# Nanobody substitutions against a Rap1a immunity protein domain

The target is a Rap1a immunity protein domain-containing protein from Gammaproteobacteria.

Target sequence: MSILSRVIGTRKIFIVSLLWTLSASLPAQDVQGNYNVMGLGNNSCSAYVHEHAAHAAYYLSWLAGYMTAYNYTQEDTYSIFSETKNVMQIETWLLDYCKFNGEETFEQATKSLIRNMKYFRIRSKE

Starting nanobody, numbered sequentially along the chain: DVQLVESGGGLVQPGGSLRLSCAASESILKINPMAWYRQGPGEQRELVAVILRSGVTFYADSVKGRFTISRDNAKNMVYLLMSNLRPEDTAVYYCNREDAEPWGQGTQVTVSS

Folding the sequences together gives this model.
């Protein structure tokens, strides 16, 4: 059995373990603190207000994905909101916010919603 | 640069009423939802009520039917009318824009017999 074969195998395992740990520690933003907003979240608040009557379900679907990521990444958070209790409040908040903040993105409006709704969050499944 | 001045707190008996006032800069009131928060001794700050710029309101379950938030954008004021007060409403009350720095000094409400 080759000494070289044993050393190479050990180094490969160690290198793979280090890469996995480094990958887990990196945030979503780049080194300048920028991040991309994808899909309808990048639309302006003005566009949301204009389109809401025809496209509400698309914006709600985008929002649901965003909030799922929030629930996954935030401590002490099972759900940022109860869907049956909060759907009308969510749309009222976003429409009102966007009416007065037309230049902001829908994702920025969603962050405003979350800053306040986190106080009503469901902390655990049961 | 932003100033939030809470007032109207005091000592009141259970079942009593108080009206809290918040003076905030005109620019904050033009663009932000406004809210009342409270913090009891040794507790974390909690949201009490929110008022949107349009006048739409949201309340914590613990205060629904007893508290009323309102705003007067022309006077740059936000109010919290508290009715049927209970000992568990004892806290320092703060107004704020969306849970963000800076915070005012708050106003103490004490409900005790």
């Amino acid at each position: 059995m080759s000494i070289l074969s044993r050393v190479i195998g050990t180094r490969k395992i160690f290198i793979v373990s280090l890469l996995w740990t480094l990958s887990a520690s990196l945030p979503a933003q780049d080194v300048q603190g920028n991040y991309n907003v994808m899909g309808l979240g990048n639309n302006s608040c003005s566009a949301y207000v204009h389109e809401h009557a025809a496209h509400a379900a698309y914006y709600l679907s985008w929002l649901a994905g965003y909030m799922t990521a929030y629930n996954y990444t935030q401590e002490d958070t099972y759900s940022i909101f109860s869907e049956t209790k909060n759907v009308m409040q969510i749309e009222t908040w976003l429409l009102d916010y966007c009416k007065f903040n037309g230049e902001e993105t829908f994702e920025q409006a969603t962050k405003s919603l979350i800053r306040n709704m986190k106080y009503f969050r469901i902390r655990s499944k049961e | 640069d932003v100033q939030l001045v809470e007032s109207g707190g005091g000592l009141v008996q259970p079942g009593g009423s108080l009206r809290l006032s918040c003076a905030a800069s005109e620019s904050i009131l033009k663009i932000n939802p406004m809210a009342w928060y409270r913090q009891g001794p040794g507790e974390q700050r909690e949201l009490v009520a929110v008022i949107l710029r349009s006048g739409v309101t949201f309340y914590a379950d613990s205060v629904k039917g007893r508290f009323t938030i309102s705003r007067d954008n022309a006077k740059n004021m936000v109010y919290l009318l508290m009715s049927n007060l209970r000992p568990e409403d004892t806290a320092v009350y703060y107004c704020n824009r969306e849970d963000a720095e800076p915070w005012g000094q708050g106003t103490q409400v004490t409900v005790s017999s």

All structures and effects on binding described here come from computation, not from measurement.

## Trial 1: S to T at position 54

In the nanobody's CDR2, S54 hydrogen-bonds to target D96 through both side chain and backbone. Threonine here is expected to hurt badly. No reliable binding mode emerges, perhaps because the loop cannot accommodate a branched side chain.

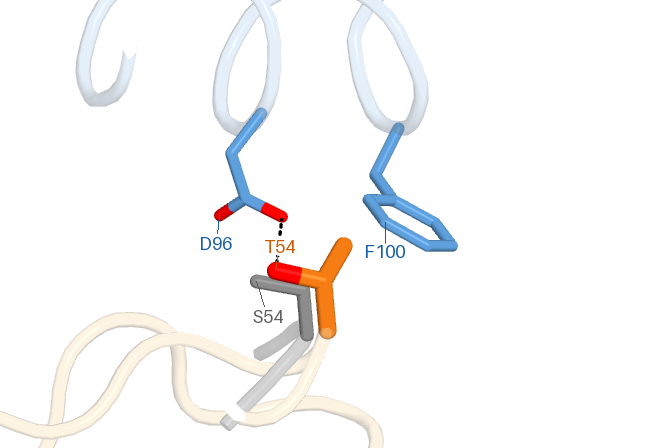
S to T at position 54, with the old side chain gray, the new one orange, and target D96 and F100 blue. Here and below, any dashes link polar atoms that lie close in one sampled model; the description keeps to bonds found in a majority of the models.

## Trial 2: L to W at position 52

Tryptophan replaces binder L52, which rests against target W93 and D96. The predicted loss is large. The complex becomes uncertain, and I suspect the indole is too bulky for this spot.

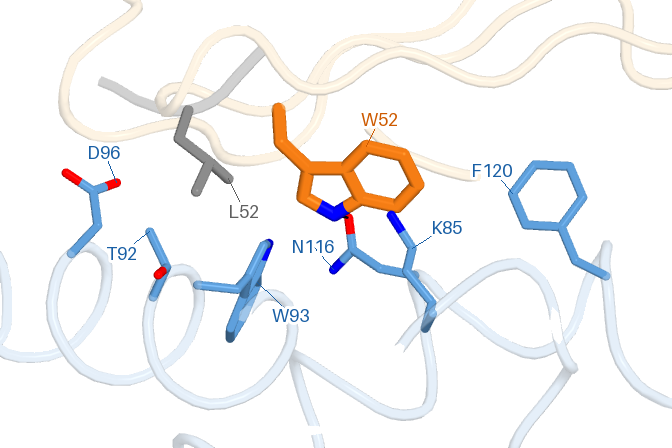
L to W at position 52, with target T92, W93 and D96.

## Trial 3: F to L at position 58

Binder F58, lying against target Q89 and W93, becomes leucine. By the model, this variant is much less likely to bind. With no convincing placement left, hydrophobicity alone seems a poor substitute for a broad ring.

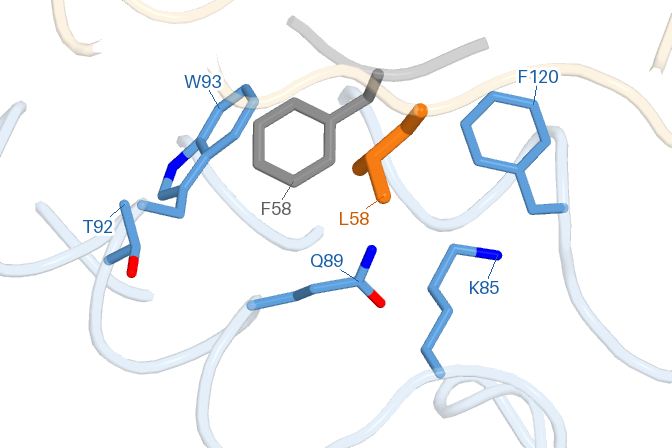
F to L at position 58, near target Q89 and W93.

## Trial 4: I to D at position 31

Aspartate replaces the binder's I31, a CDR1 residue with no lasting target contact. The modelled interaction gets stronger, and this design becomes the incumbent. D31 now touches target F100, which may contribute, though no salt bridge appears to explain a preference for its charge.

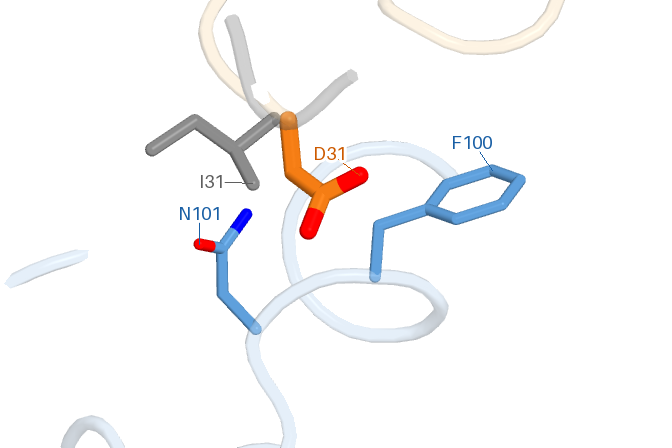
I to D at position 31, beside target F100 and N101.

## Trial 5: P to L at position 33

The incumbent's P33 sits against target W93 and Y97. With leucine there, the nanobody is predicted to bind far more weakly. Its position becomes doubtful; proline's ring may shape CDR1 or fit these aromatics better.

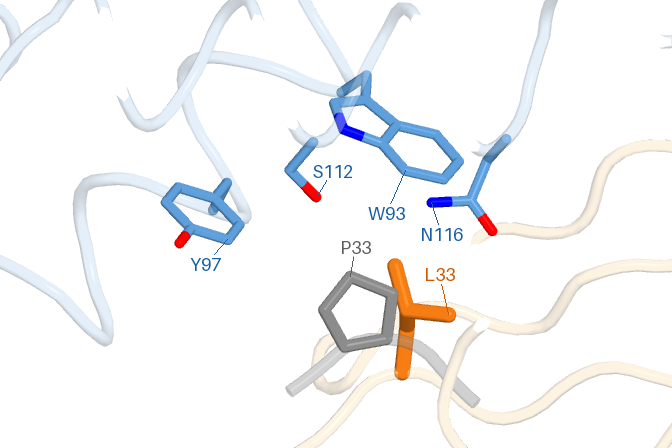
P to L at position 33, with target W93 and Y97.

## Trial 6: E to Y at position 98

In CDR3, E98 hydrogen-bonds to target S112 and N116 and makes a backbone hydrogen bond with R115. Changing it to tyrosine brings a large predicted loss. No dependable structure results, plausibly because a neutral ring cannot do the carboxylate's job in this polar patch.

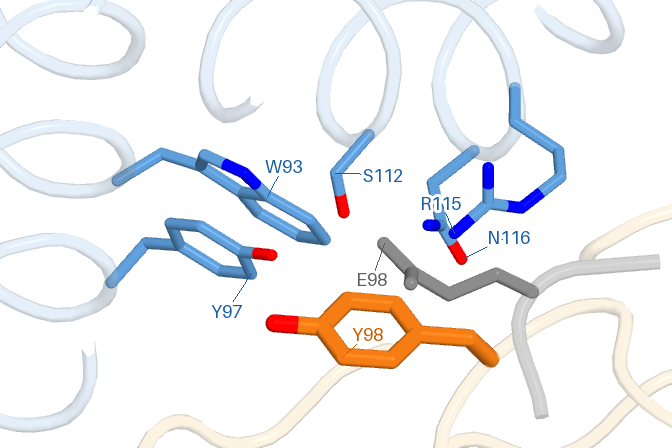
E to Y at position 98, near target S112, R115 and N116.

## Trial 7: F to E at position 58 and D to S at position 99

Glutamate replaces binder F58, which contacts target Q89 and W93. Serine replaces binder D99, which forms a salt bridge with target K118 and a hydrogen bond with Y119. The modelled interaction gets much weaker. The new contacts are unresolved, and losing either the ring or the ion pair could be responsible.

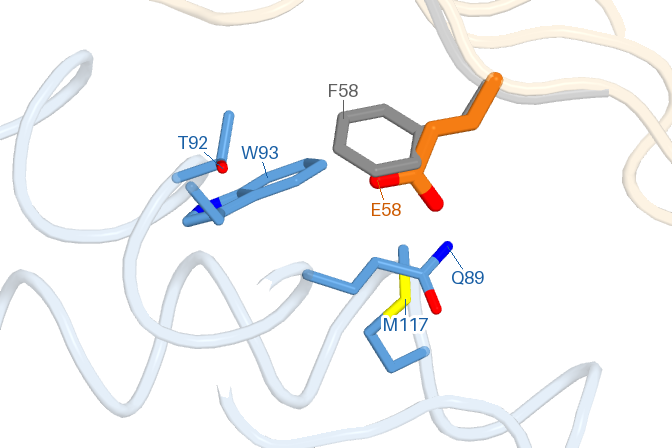
F to E at position 58, laid onto the earlier pose, with target Q89, W93 and M117.

## Trial 8: F to H at position 58

Histidine takes the place of binder F58 beside target Q89 and W93. This substitution is expected to hurt severely. The model cannot place the nanobody with confidence, suggesting that a small, polar ring is insufficient.

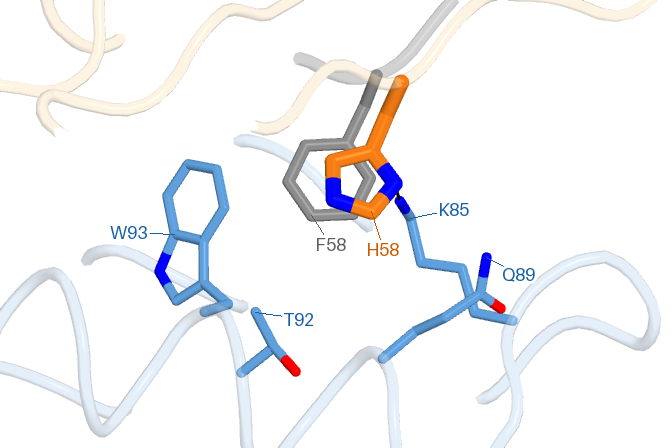
F to H at position 58, beside target Q89 and W93.

## Trial 9: L to I at position 52 and D to E at position 99

Binder L52, on target W93 and D96, becomes isoleucine, while binder D99, paired with target K118 and Y119, becomes glutamate. The variant is predicted to bind much more weakly. Its docking is uncertain. Both substitutions preserve chemistry, so branching or reach probably matters at one site or both.

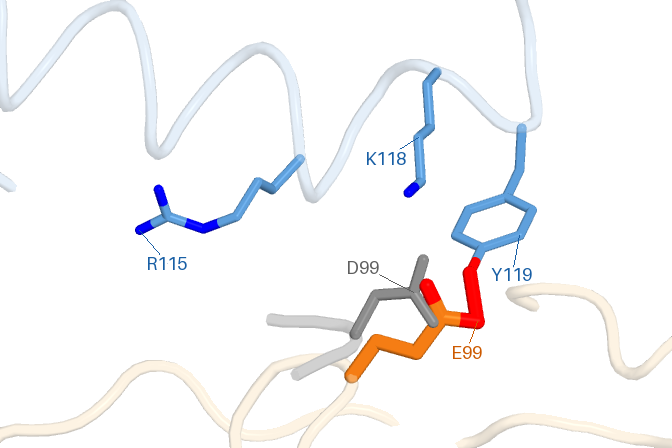
D to E at position 99, with target R115, K118 and Y119.

## Trial 10: D to M at position 31 and F to Y at position 58

Methionine replaces binder D31, which touches target F100, and tyrosine replaces binder F58, which touches target Q89 and W93. The result is a predicted loss. M31 finds no stable partner, while Y58 keeps both contacts and adds a hydrogen bond to the Q89 backbone. The missing F100 contact may matter, but the two effects cannot be separated.

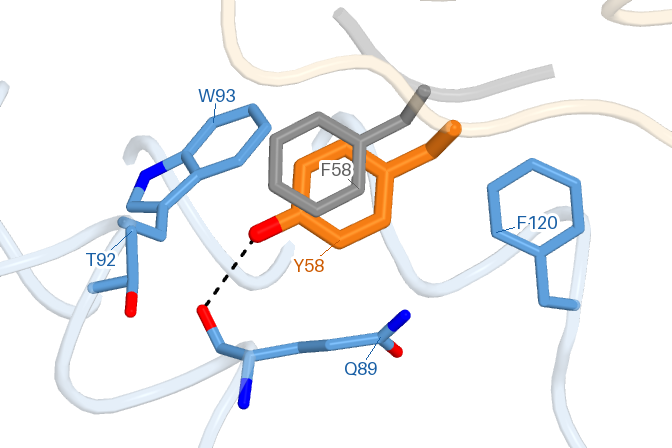
F to Y at position 58, near target Q89 and W93.

## Trial 11: R to G at position 53

Binder R53, which leans on target F100, is cut back to glycine. Binding becomes far less likely, by the model. No clear arrangement survives, possibly because arginine's long side chain is needed to cover that ring.

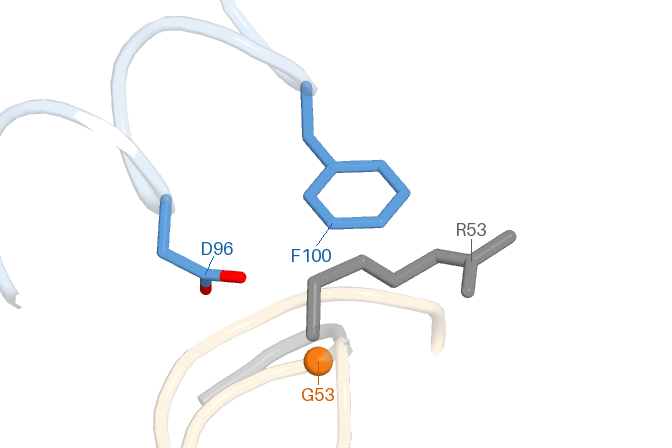
R to G at position 53, with target D96 and F100.

## Trial 12: L to I at position 52 and S to I at position 54

Isoleucines replace binder L52, against target W93 and D96, and binder S54, hydrogen-bonded to that same D96. Together they give a large predicted loss. There is no trustworthy pose to inspect, but branching so near the backbone may distort CDR2.

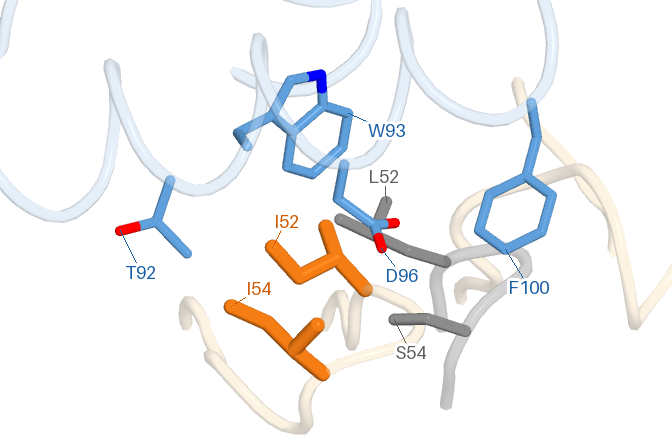
L to I at position 52 and S to I at position 54, with target W93 and D96.

## Trial 13: D to R at position 99

Arginine reverses the charge of binder D99, the partner of target K118 and Y119. The modelled interaction weakens sharply. The geometry is unsettled, although repulsion from target K118 and nearby R115 is a reasonable explanation.

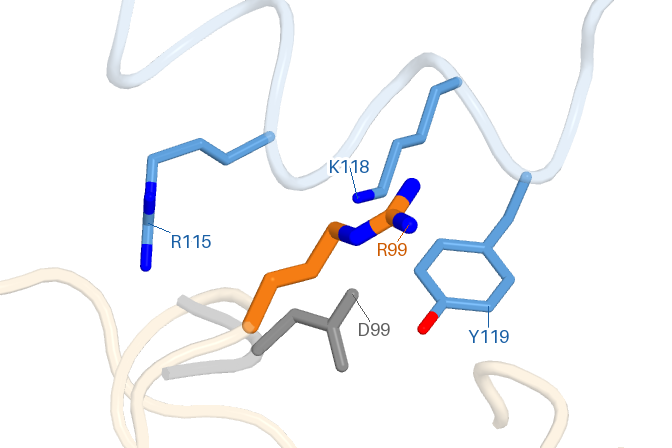
D to R at position 99, laid onto the earlier pose, with target R115, K118 and Y119.

## Trial 14: S to G at position 54

Glycine removes the hydroxyl with which binder S54 hydrogen-bonds to target D96. This is expected to help, and G54 joins D31 in the incumbent. The backbones of binder G54, G55 and V56 now all hydrogen-bond to D96, and binder L52 also reaches target Y97. Glycine's conformational freedom probably lets the loop curl around the carboxylate in a way threonine cannot.

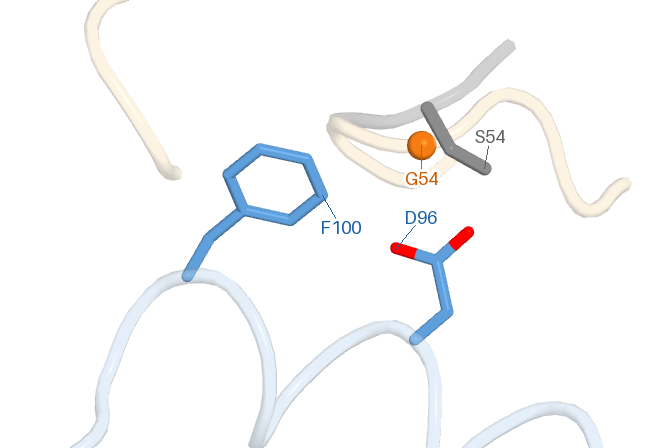
S to G at position 54, beside target D96 and F100.

## Trial 15: L to F at position 29 and F to W at position 58

Binder L29, without a persistent target contact, becomes phenylalanine. Binder F58, by now touching target T84, Q89, W93 and M117, becomes tryptophan. The design is predicted to bind more tightly, and both substitutions are carried forward. F29 still has no regular partner, whereas W58 meets target K85, W93, L113 and M117. The indole may cover this largely hydrophobic patch better, though an indirect contribution from F29 remains possible.

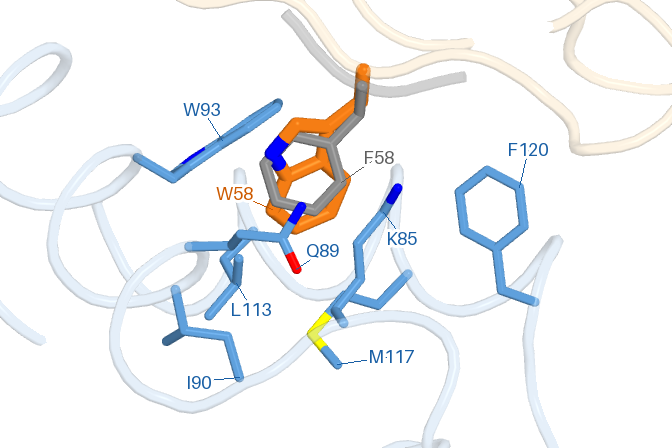
F to W at position 58, among target K85, W93, L113 and M117.

## Trial 16: D to Y at position 31 and P to L at position 33

Tyrosine replaces binder D31, whose backbone now hydrogen-bonds to target N101, and leucine replaces binder P33, on target Y97. A large predicted loss follows. Y31 holds no contact, L33 touches target W93 instead, and binder E98 loses its packing against target S112 and its hydrogen bond to N116. Given trial 5, leucine alone might account for this.

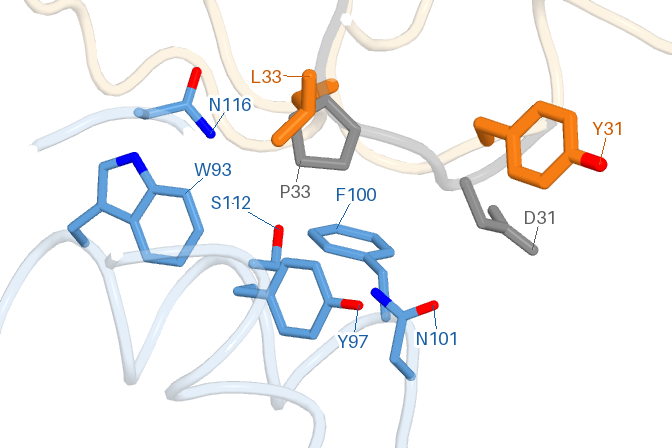
D to Y at position 31 and P to L at position 33, with target W93, Y97 and N101.

## Trial 17: G to P at position 54

Binder G54, whose backbone hydrogen-bonds to target D96, becomes proline. The model makes this variant much less likely to bind. It yields no credible complex; proline lacks an amide hydrogen and restricts the backbone, so it probably disrupts the grip on D96.

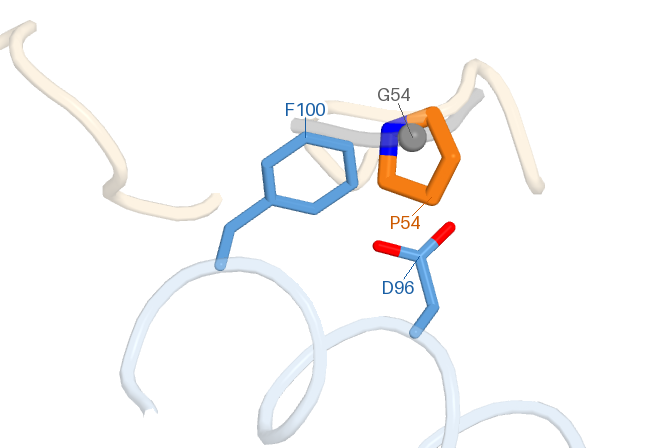
G to P at position 54, laid onto the earlier pose, with target D96 and F100.

## Trial 18: W to K at position 58

Lysine replaces binder W58 amid target K85, W93, L113 and M117. Predicted binding is far weaker. K58 instead hydrogen-bonds to the backbone of target Y119 and touches F120, while binder E98 loses its bonds to target S112 and N116. Without the aromatic anchor, the nanobody appears to shift.

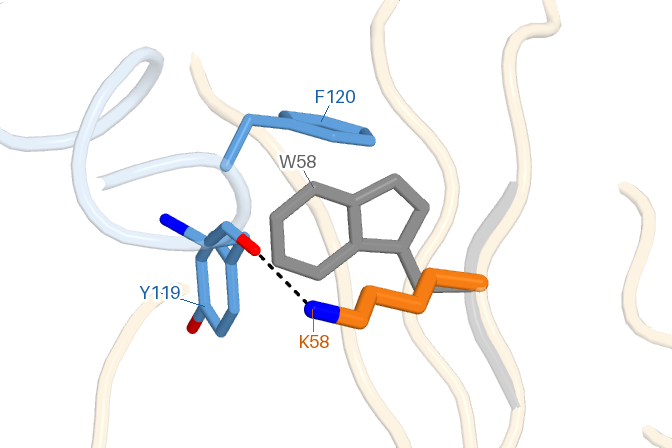
W to K at position 58, with the old binder laid onto the new pose near target Y119 and F120.

## Trial 19: P to Y at position 33

Binder P33, resting on target Y97, becomes tyrosine. The modelled interaction gets weaker. Y33 contacts target W93 and Y97 and hydrogen-bonds to N116, and binder W58 gains target I90, but binder E98 loses its hold on target S112. The added contacts apparently do not repay that disturbance.

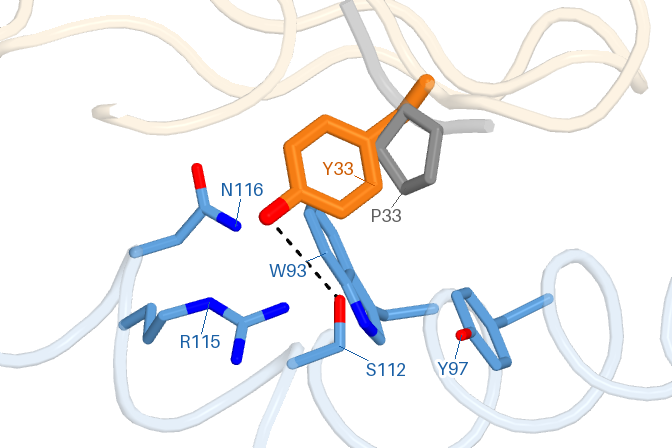
P to Y at position 33, with target W93, Y97, S112 and N116.

## The design with F29, D31, G54 and W58

The best design is the incumbent from trial 15, a large predicted gain over the start, with a confidently modelled interface.

Final sequence: DVQLVESGGGLVQPGGSLRLSCAASESIFKDNPMAWYRQGPGEQRELVAVILRGGVTWYADSVKGRFTISRDNAKNMVYLLMSNLRPEDTAVYYCNREDAEPWGQGTQVTVSS

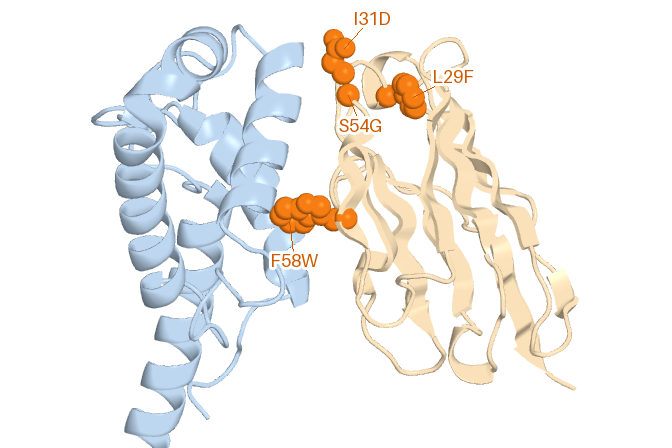
The whole final complex, with the target pale blue, the binder pale orange, and side chains that differ from the start as orange spheres.

The predictions favor a large aromatic at binder position 58, against target W93, L113 and M117, and glycine at binder position 54, so that the CDR2 backbone can surround target D96. They favor keeping binder L52 on target W93 and Y97, and binder R53 on target F100. In CDR1, they prefer proline at 33 and aspartate at 31. CDR3 does best with its acids: E98 for target S112, R115 and N116, and D99 for target K118 and Y119. Framework residues Y37 and L47 also cover target Y119, though neither is varied here.

By the model, the things to avoid in the binder are smaller or charged residues at 58, branched residues or proline at 54, extra bulk at 52, positive charge at 99, and new contacts that come at the expense of E98's hydrogen bonds.